# Fitting a minibinder to a Campylobacter WG repeat protein

The starting design is a 70-residue minibinder that meets its target mainly through one strand and one helix. That target is a WG repeat-containing protein from Campylobacter lari, or possibly one domain of it.

Target sequence: MKFCFFYNDIATVKLNGKWGLINKNGDFIISPIYDYISHLNENFITIQIGNKYGFSDKNGKIITEPKFDDTNGFYENLISVLINDKWGFIDTNGEFIIKPKFDYAGNFNEGLADIKLNEKWGFINNKGEIVINPIFDEVESFYNKAAIVQLNGKWGFVDTSGNIIK

Starting binder: DLTDDDADIDIEVVSENFVIIRLKAKDPEIDVIDLIKLAAKVAKKELGDNFSYQIEAEDTTATVYGRKIN

Computed backbone of the complex, before any changes:
């Protein structure tokens, strides 16, 4: 379900040039100390100081303070993060489940995330294990048990086990 | 603490999907935190649950930016 009633009961607020979060009564959940705050989804919030990203839940519990250079969002209980020019994934406690090691990491969908390693694309599972070796020139996220891929300039499909589908 | 009578309130319906509510405190000694609380209550009353909203406030002003959900 994409909608959560509680999501509609919080608002971002900018006070004296700094962002915070308030409940429906106007009480601060997150004090206005950040350079920017935005919704990550209905349950999670990004918090920023300068160009660095951190995360909080909607109740103000800090997952991490701002330290990451980028994120692709929260999917399948993992948050993609860029730090030291490598992508990895943290859990909702701010602990790395998949340590930063990829040149790029997309979002998890249907249990797999696209990753780029040495100019080629492959896929990993939610433990960070390579399921589909990085051999593709381009990939898209899995949808309905298949992903669009390009191998040696030719487009095709791959299943969740890495078998090329005609 | 504050009520609608404590601020000048302007509601601009930009489109069916975007509404701006501007509050200006009548008394310049009003705490901006209390003005934020009034802005949140006005936004809830005027926009209800069909809008998400963001508030910007400083000094004696607060502005609600309401966007229709969906």
């Amino acid at each position: 379900m994409k909608f959560c009633f509680f999501y509609n009961d919080i608002a971002t607020v900018k006070l004296n040039g700094k962002w915070g979060l308030i409940n429906k009564n106007g009480d601060f959940i997150i004090s206005p100390i950040y350079d920017y705050i935005s919704h990550l989804n209905e349950n999670f919030i990004t918090i920023q100081i300068g160009n660095k990203y951190g995360f909080s839940d909607k109740n103000g519990k800090i997952i991490t303070e701002p330290k990451f250079d980028d994120t692709n969002g929260f999917y399948e209980n993992l948050i993609s993060v860029l730090i030291n020019d490598k992508w990895g994934f943290i859990d909702t406690n701010g602990e790395f489940i998949i340590k930063p090691k990829f040149d790029y990491a997309g979002n998890f969908n249907e249990g797999l995330a696209d990753i780029k390693l040495n100019e080629k694309w492959g896929f990993i599972n939610n433990k960070g294990e390579i399921v589909i070796n990085p051999i593709f020139d381009e990939v898209e996220s899995f949808y309905n048990k298949a992903a669009i891929v390009q191998l040696n300039g030719k487009w095709g499909f791959v299943d969740t086990s890495g078998n090329i589908i005609k | 603490d504050l009520t609608d009578d404590d601020a000048d309130i302007d509601i601009e319906v930009v489109s069916e999907n975007f509404v701006i509510i501007r509050l200006k405190a009548k008394d310049p000694e009003i705490d901006v935190i209390d003005l934020i609380k009034l802005a949140a209550k006005v936004a809830k009353k005027e926009l209800g649950d069909n809008f998400s909203y963001q508030i910007e406030a400083e000094d004696t002003t607060a502005t609600v930016y309401g966007r229709k959900i969906n």

The binder's third strand pairs with a target strand, with backbone hydrogen bonds from I55 to target T12 and K14, and from A57 to K14. Along this seam, binder Q54 meets target T12 and W19, I55 rests on V13, and E56 lies against K14.

From the binder's first helix, V32, I33 and I36 cover a hydrophobic patch formed by target V13, L15 and F28. Binder K37 makes a salt bridge with target D27, while binder K44 sits near a like charge, target K24.

All structures and binding changes described here are computed, with nothing measured in a lab.

## 1. D4E

Here D4E is examined, and predicted binding is unaffected. Binder position 4 lies in a loop, where neither aspartate nor the longer glutamate keeps in contact with the target. The starting sequence remains the working design.

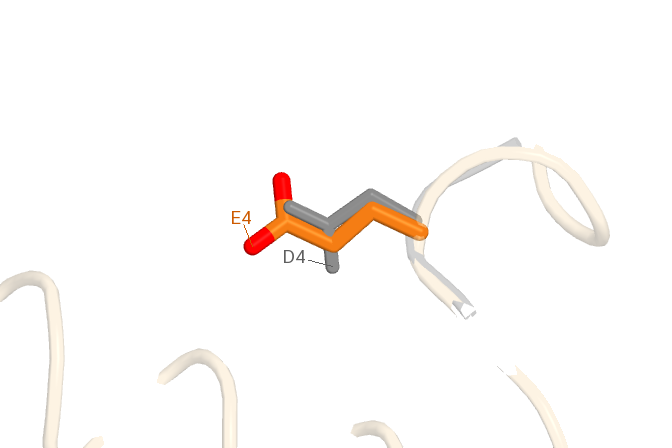
D4E, with the old side chain gray and the new one orange; target residues, blue in close-ups, are too distant to appear. Here and below, any dashes link polar atoms that lie close in one sampled model; only those that persist from model to model count as bonds in the text.

## 2. I36L

The effect of I36L on predicted binding is negative. The isoleucine reaches from the binder's helix to target V13 and L15, and with leucine the binder cannot be placed reliably. The two side chains are equal in size but branch differently, which suggests that shape matters here. I36 stays.

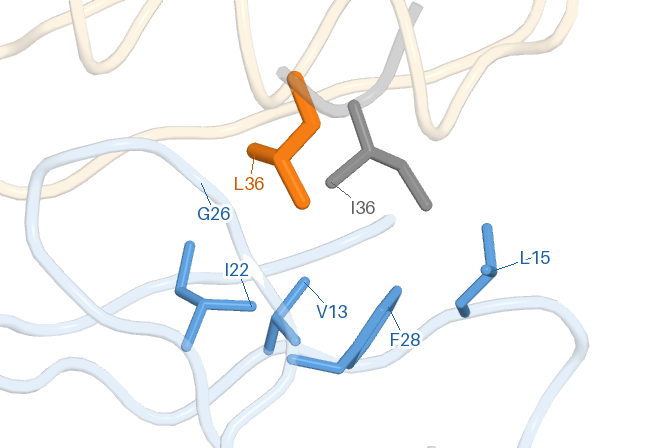
I36L beside target V13, L15, I22 and F28.

## 3. A57L

With A57L, the binder is expected to bind the target less readily. Alanine bonds to target K14 through its backbone, and the leucine variant has no dependable modelled position. The bulkier side chain may crowd the paired strands, so the working design keeps A57.

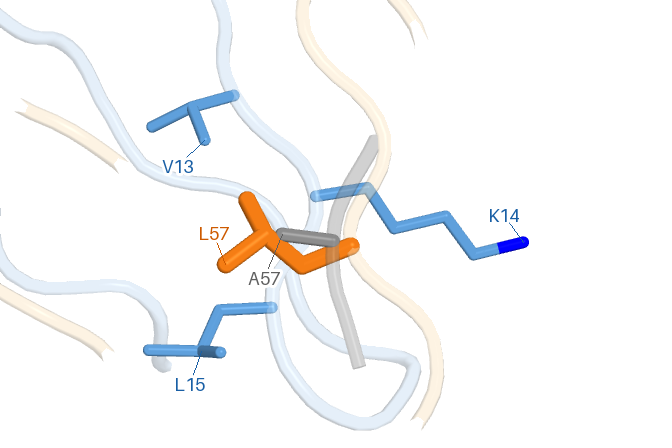
A57L laid onto the earlier design's pose, near target V13, K14 and L15.

## 4. V32M

Here the replacement is V32M, and predicted binding is greatly enhanced. Both residues sit on the binder's helix against target L15, so no new partner explains the gain. Methionine, longer and more flexible, may simply settle against that leucine more comfortably. M32 joins the working design.

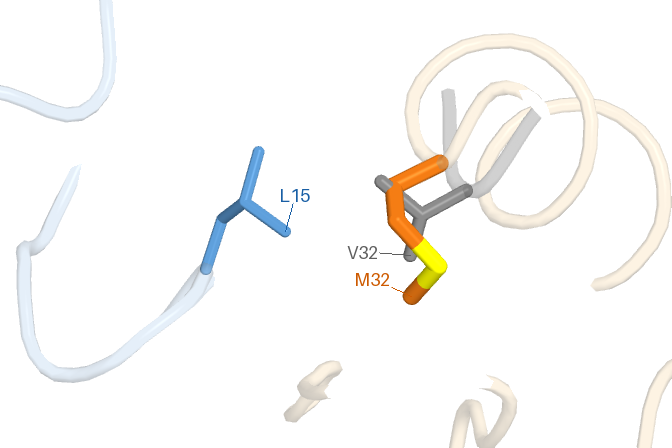
V32M next to target L15.

## 5. I33E, I55L and E58Q

The combined effect of I33E, I55L and E58Q on modelled binding is negative. Binder E33 still touches target F28, but brings a charge to an aromatic surface. On the strand, L55 keeps its backbone bonds and reaches target I22 as well as V13, while position 58 only grazes target N16 in either form.

Elsewhere, binder I36 loses target V13, and binder D49 gains a salt bridge with target K24. A disturbed hydrophobic patch is a plausible cause, though no single replacement can be blamed. None is kept.

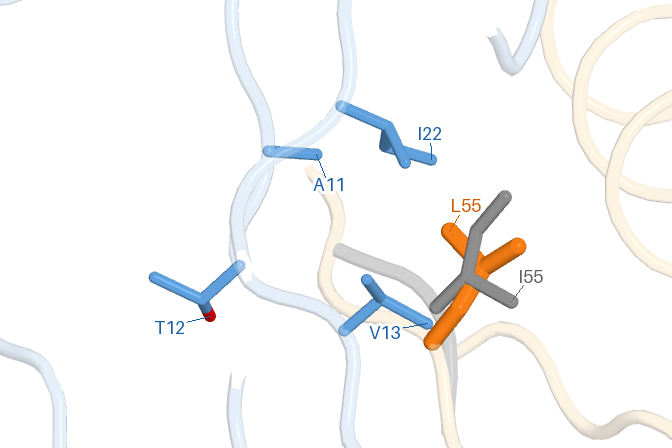
I55L among target A11, T12, V13 and I22.

## 6. M32Y

Carrying M32Y, the binder is predicted to bind far less readily. Methionine lies against target L15, whereas the tyrosine variant yields no trustworthy arrangement of the complex. A rigid ring with a polar tip may not fit where aliphatic side chains do. M32 remains.

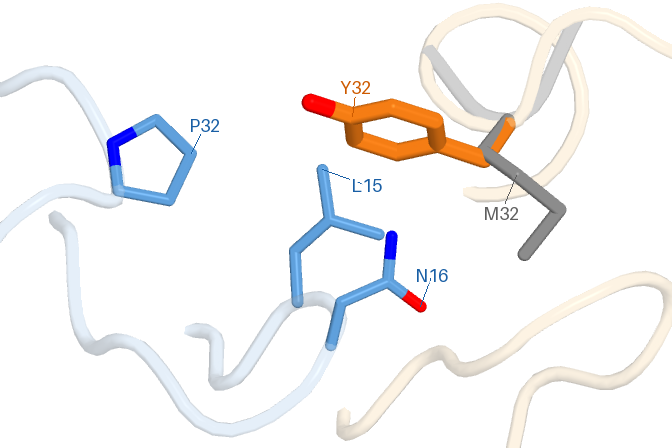
M32Y overlaid on the earlier design's pose, with target L15, N16 and P32.

## 7. Q54E

This variant tests Q54E, and predicted binding is diminished. Either residue on the binder's strand rests against target T12 and W19, and the variant adds a salt bridge from binder D49 to target K24, so the contacts do not explain the decline. Glutamate has nearly glutamine's shape, but its charge may be costly to shield from water. Q54 stays.

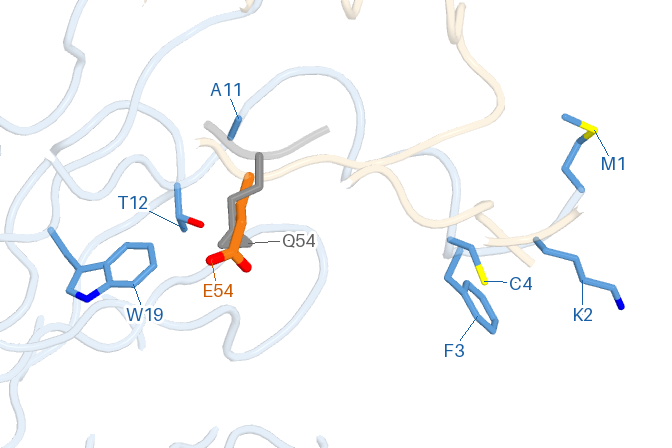
Q54E with target M1 through C4, A11, T12 and W19.

## 8. K37D, K44Y and Q54D

Together, K37D, K44Y and Q54D have a strongly negative effect on computed binding. In the working design, K37 touches target G26 and pairs with D27, K44 brushes target K24 and N25, and Q54 lies on target T12 and W19.

The variant's placement is too uncertain to read new contacts. An aspartate at binder position 37 could repel target D27, and position 54 again receives an acid, but their contributions cannot be separated. The working design is unchanged.

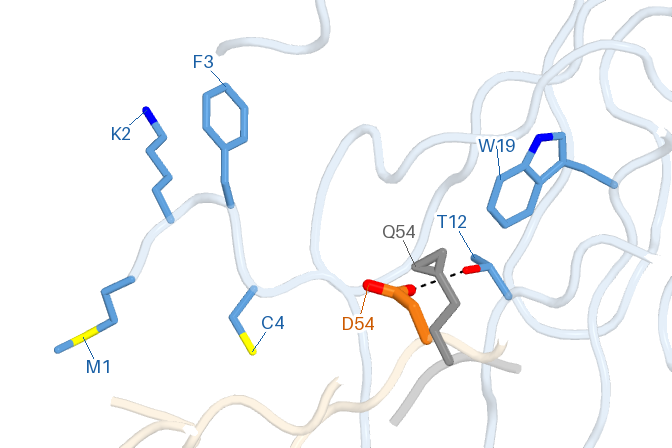
Q54D near target M1 through C4, T12 and W19.

## 9. I55T, A57Y and R67W

With I55T, A57Y and R67W, the binder is expected to bind much less readily. Beforehand, the backbones of binder I55 and A57 hold the target strand at T12, K14 and N16, while R67, on the binder's fourth strand, leans on target F5. Afterward, no reliable complex emerges.

Threonine offers target V13 less hydrophobic surface, and the new rings may be too bulky, although any of these could dominate. All three replacements are dropped.

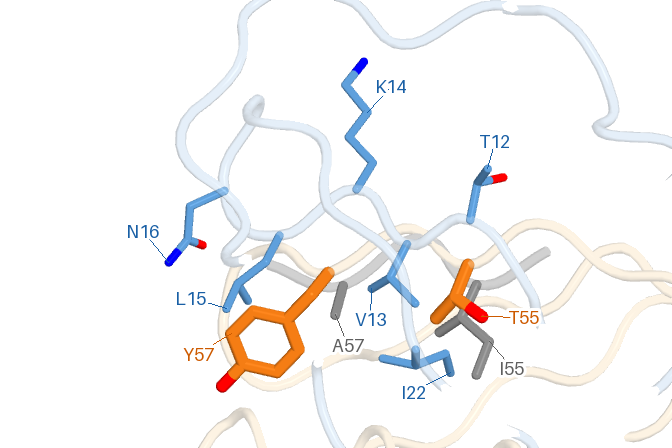
I55T and A57Y laid onto the earlier design's pose, along target T12 through N16 and I22.

## 10. D49K

Here D49K is examined, and modelled binding is diminished. The aspartate, in a binder loop, shares a backbone hydrogen bond with target N8, while lysine makes no lasting contact. Reversing the charge may shift the loop, perhaps because target K24 is within reach. D49 is retained.

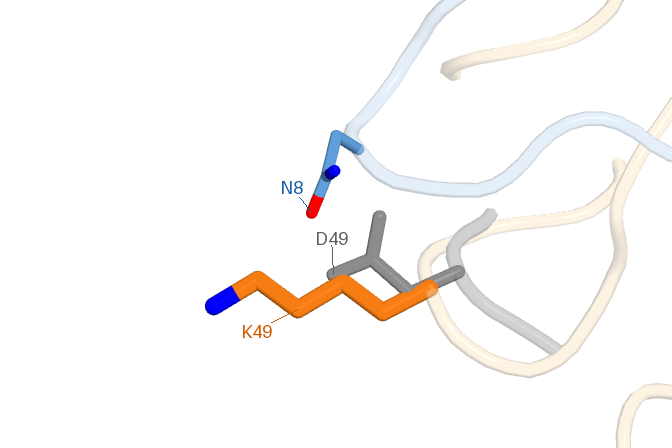
D49K beside target N8.

## 11. R67K

The effect of R67K on predicted binding is positive. Lysine preserves both the positive charge and the contact with target F5. In addition, binder K44 gains a salt bridge with target D9, and binder Q54 now reaches F5. The slimmer side chain may let the surrounding interface settle more closely. K67 is carried forward alongside M32.

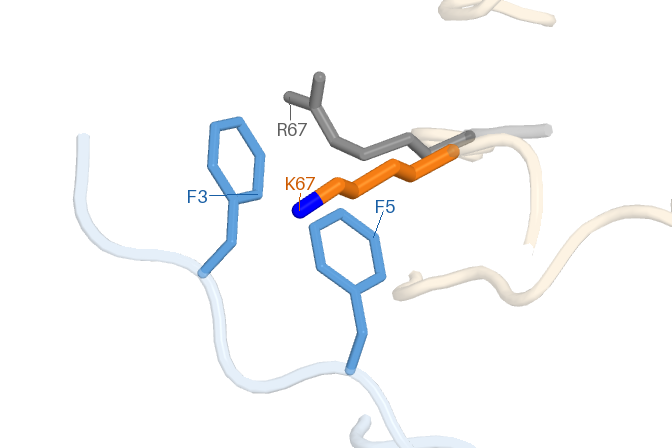
R67K with target F3 and F5.

## 12. D4E, M32I and I33Y

Given D4E, M32I and I33Y, the binder is predicted to bind more readily. Its E4 has no stable target partner, I32 keeps the contact with target L15, and Y33 spans target L15 and F28, where isoleucine reached only F28. Meanwhile, binder F18 leaves target F3, and binder Q54 loses a hydrogen bond to target T12.

Broader coverage of the hydrophobic patch by the tyrosine ring is an appealing explanation, but no variant isolates it. All three replacements enter the working design.

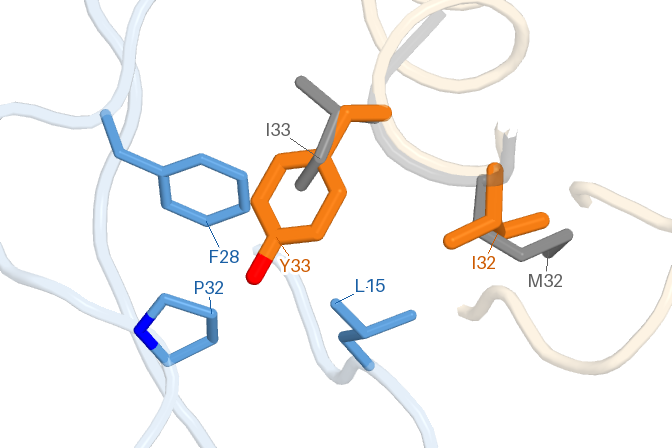
I33Y and M32I near target L15, F28 and P32.

## 13. I55L, Y65F and K67H

This variant combines I55L, Y65F and K67H, and predicted binding is sharply diminished. On the binder's fourth strand, Y65 covers target M1 and F3, and K67 touches target F5. Neither F65 nor H67 holds a steady contact. Binder Q54 also lets go of F5 and trades its hydrogen bond to the target K2 backbone for one to T12.

As in variant 5, L55 keeps the strand pairing and adds target I22, while binder I36 loses target V13. The cost may therefore be spread between the target's N-terminal loop and its hydrophobic patch. The variant is set aside.

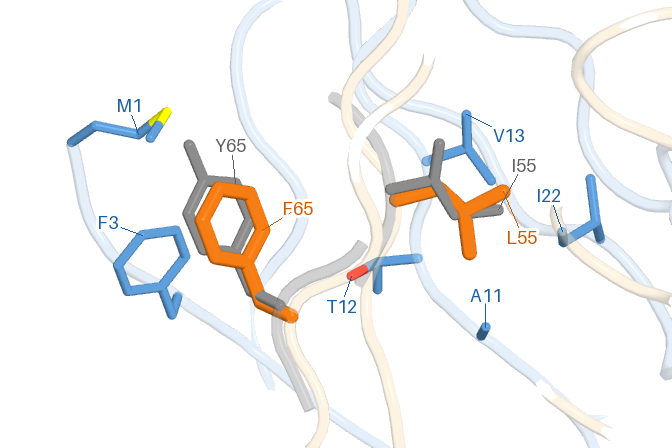
I55L and Y65F with target M1, F3, A11 through V13, and I22.

## 14. A57V

The effect of A57V on computed binding is neutral. Valine maintains the backbone bonds to target K14 and N16 and adds contact with L15, but binder I36 loses its own hold on L15. The exchange may cancel out. This position seems to have room for valine, though the larger leucine fared poorly earlier. A57 stays.

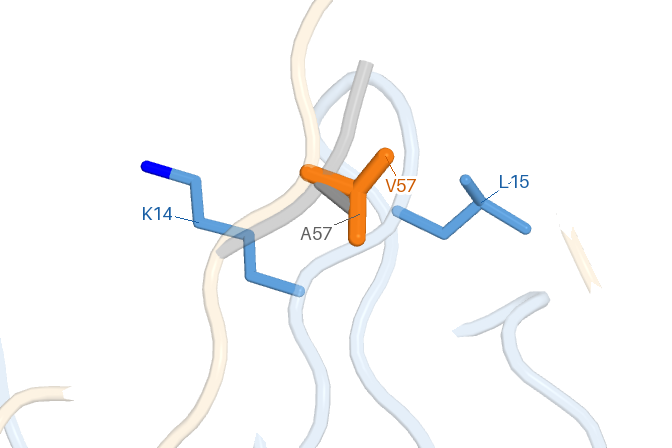
A57V next to target K14 and L15.

## 15. I69V

With I69V, the binder is expected to bind about as before. This binder loop residue rests on target Y7 in both forms, suggesting that isoleucine's extra carbon adds little. The working design keeps I69.

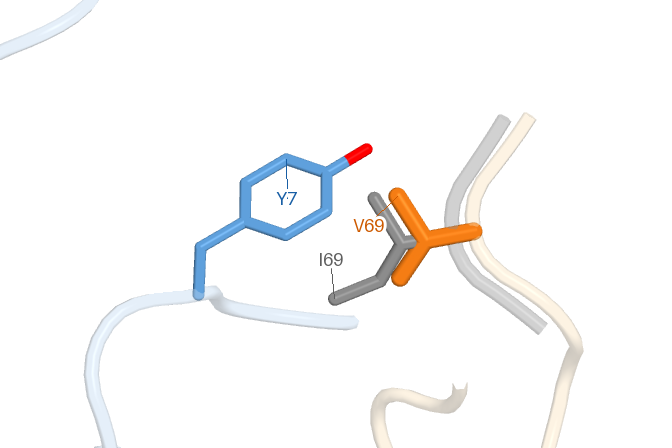
I69V beside target Y7.

## 16. E56L

Here the replacement is E56L, and predicted binding is diminished. Glutamate, on the binder's pairing strand, lies along target K14 and forms a salt bridge with it. Leucine still touches K14 and adds target M1, but cannot pair with the charge.

Binder Q54 also shifts, gaining a hydrogen bond to target T12 while losing the K2 backbone and F5. The added hydrophobic contact apparently does not repay these losses, and E56 remains.

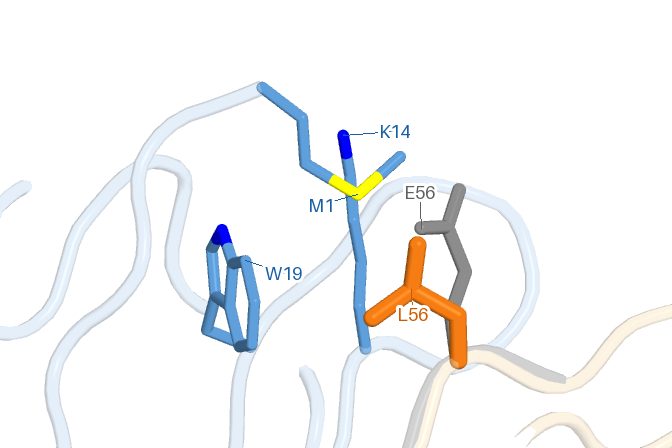
E56L with target M1, K14 and W19.

## 17. I36L

On the current working design, the effect of I36L on predicted binding is negative. Isoleucine touches target V13, L15 and F28. Leucine misses L15, and binder I55 loses its contact with V13 too. Together with variant 2, this suggests that isoleucine's branch near the backbone suits the patch. I36 is kept.

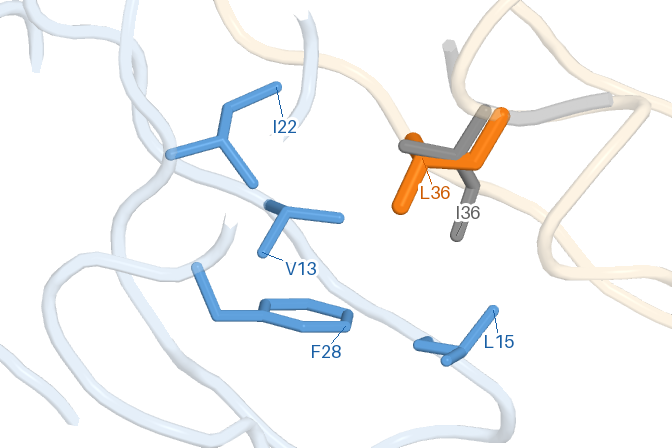
I36L among target V13, L15, I22 and F28.

## The resulting design

The best design overall is variant 12, which differs from the start by D4E, V32I, I33Y and R67K. It is predicted to bind far better than the starting design, and its interface is modelled with confidence.

Final binder: DLTEDDADIDIEVVSENFVIIRLKAKDPEIDIYDLIKLAAKVAKKELGDNFSYQIEAEDTTATVYGKKIN

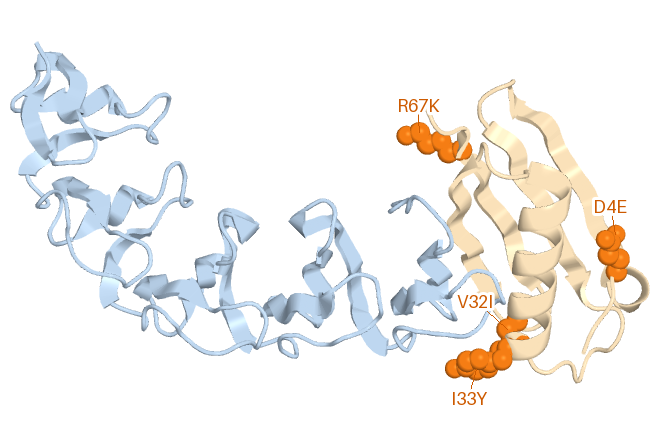
The final complex, with the target pale blue, the binder pale orange and the side chains that differ from the start as orange spheres.

## What this target wants from a binder

The predictions favor a binder strand whose backbone, at positions 55 and 57, pairs with target T12, K14 and N16. Its preferred side chains are a neutral glutamine at 54 that can bond to the target backbone at K2 and C4, isoleucine at 55 over target V13, glutamate at 56 opposite target K14, and a small alanine or valine at 57.

Over target V13, L15 and F28, they favor a helix with methionine or isoleucine at 32 and isoleucine at 36. Tyrosine at 33 fits as part of a combined change. Around the edges, the favored design sets binder K37 against target D27, and binder Y65 and K67 against target M1, F3 and F5. It also keeps binder D49, while positions 4 and 69 tolerate conservative swaps.

In the binder, the predictions argue against tyrosine at 32, lysine at 49, an acid at 54, and leucine at 36, 56 or 57. Leucine at 55 and acids at 33 or 37 are also suspect, though they appear only alongside other replacements. Hydrophobic character alone does not seem to be enough, since even moving a side chain's branch point can weaken predicted binding.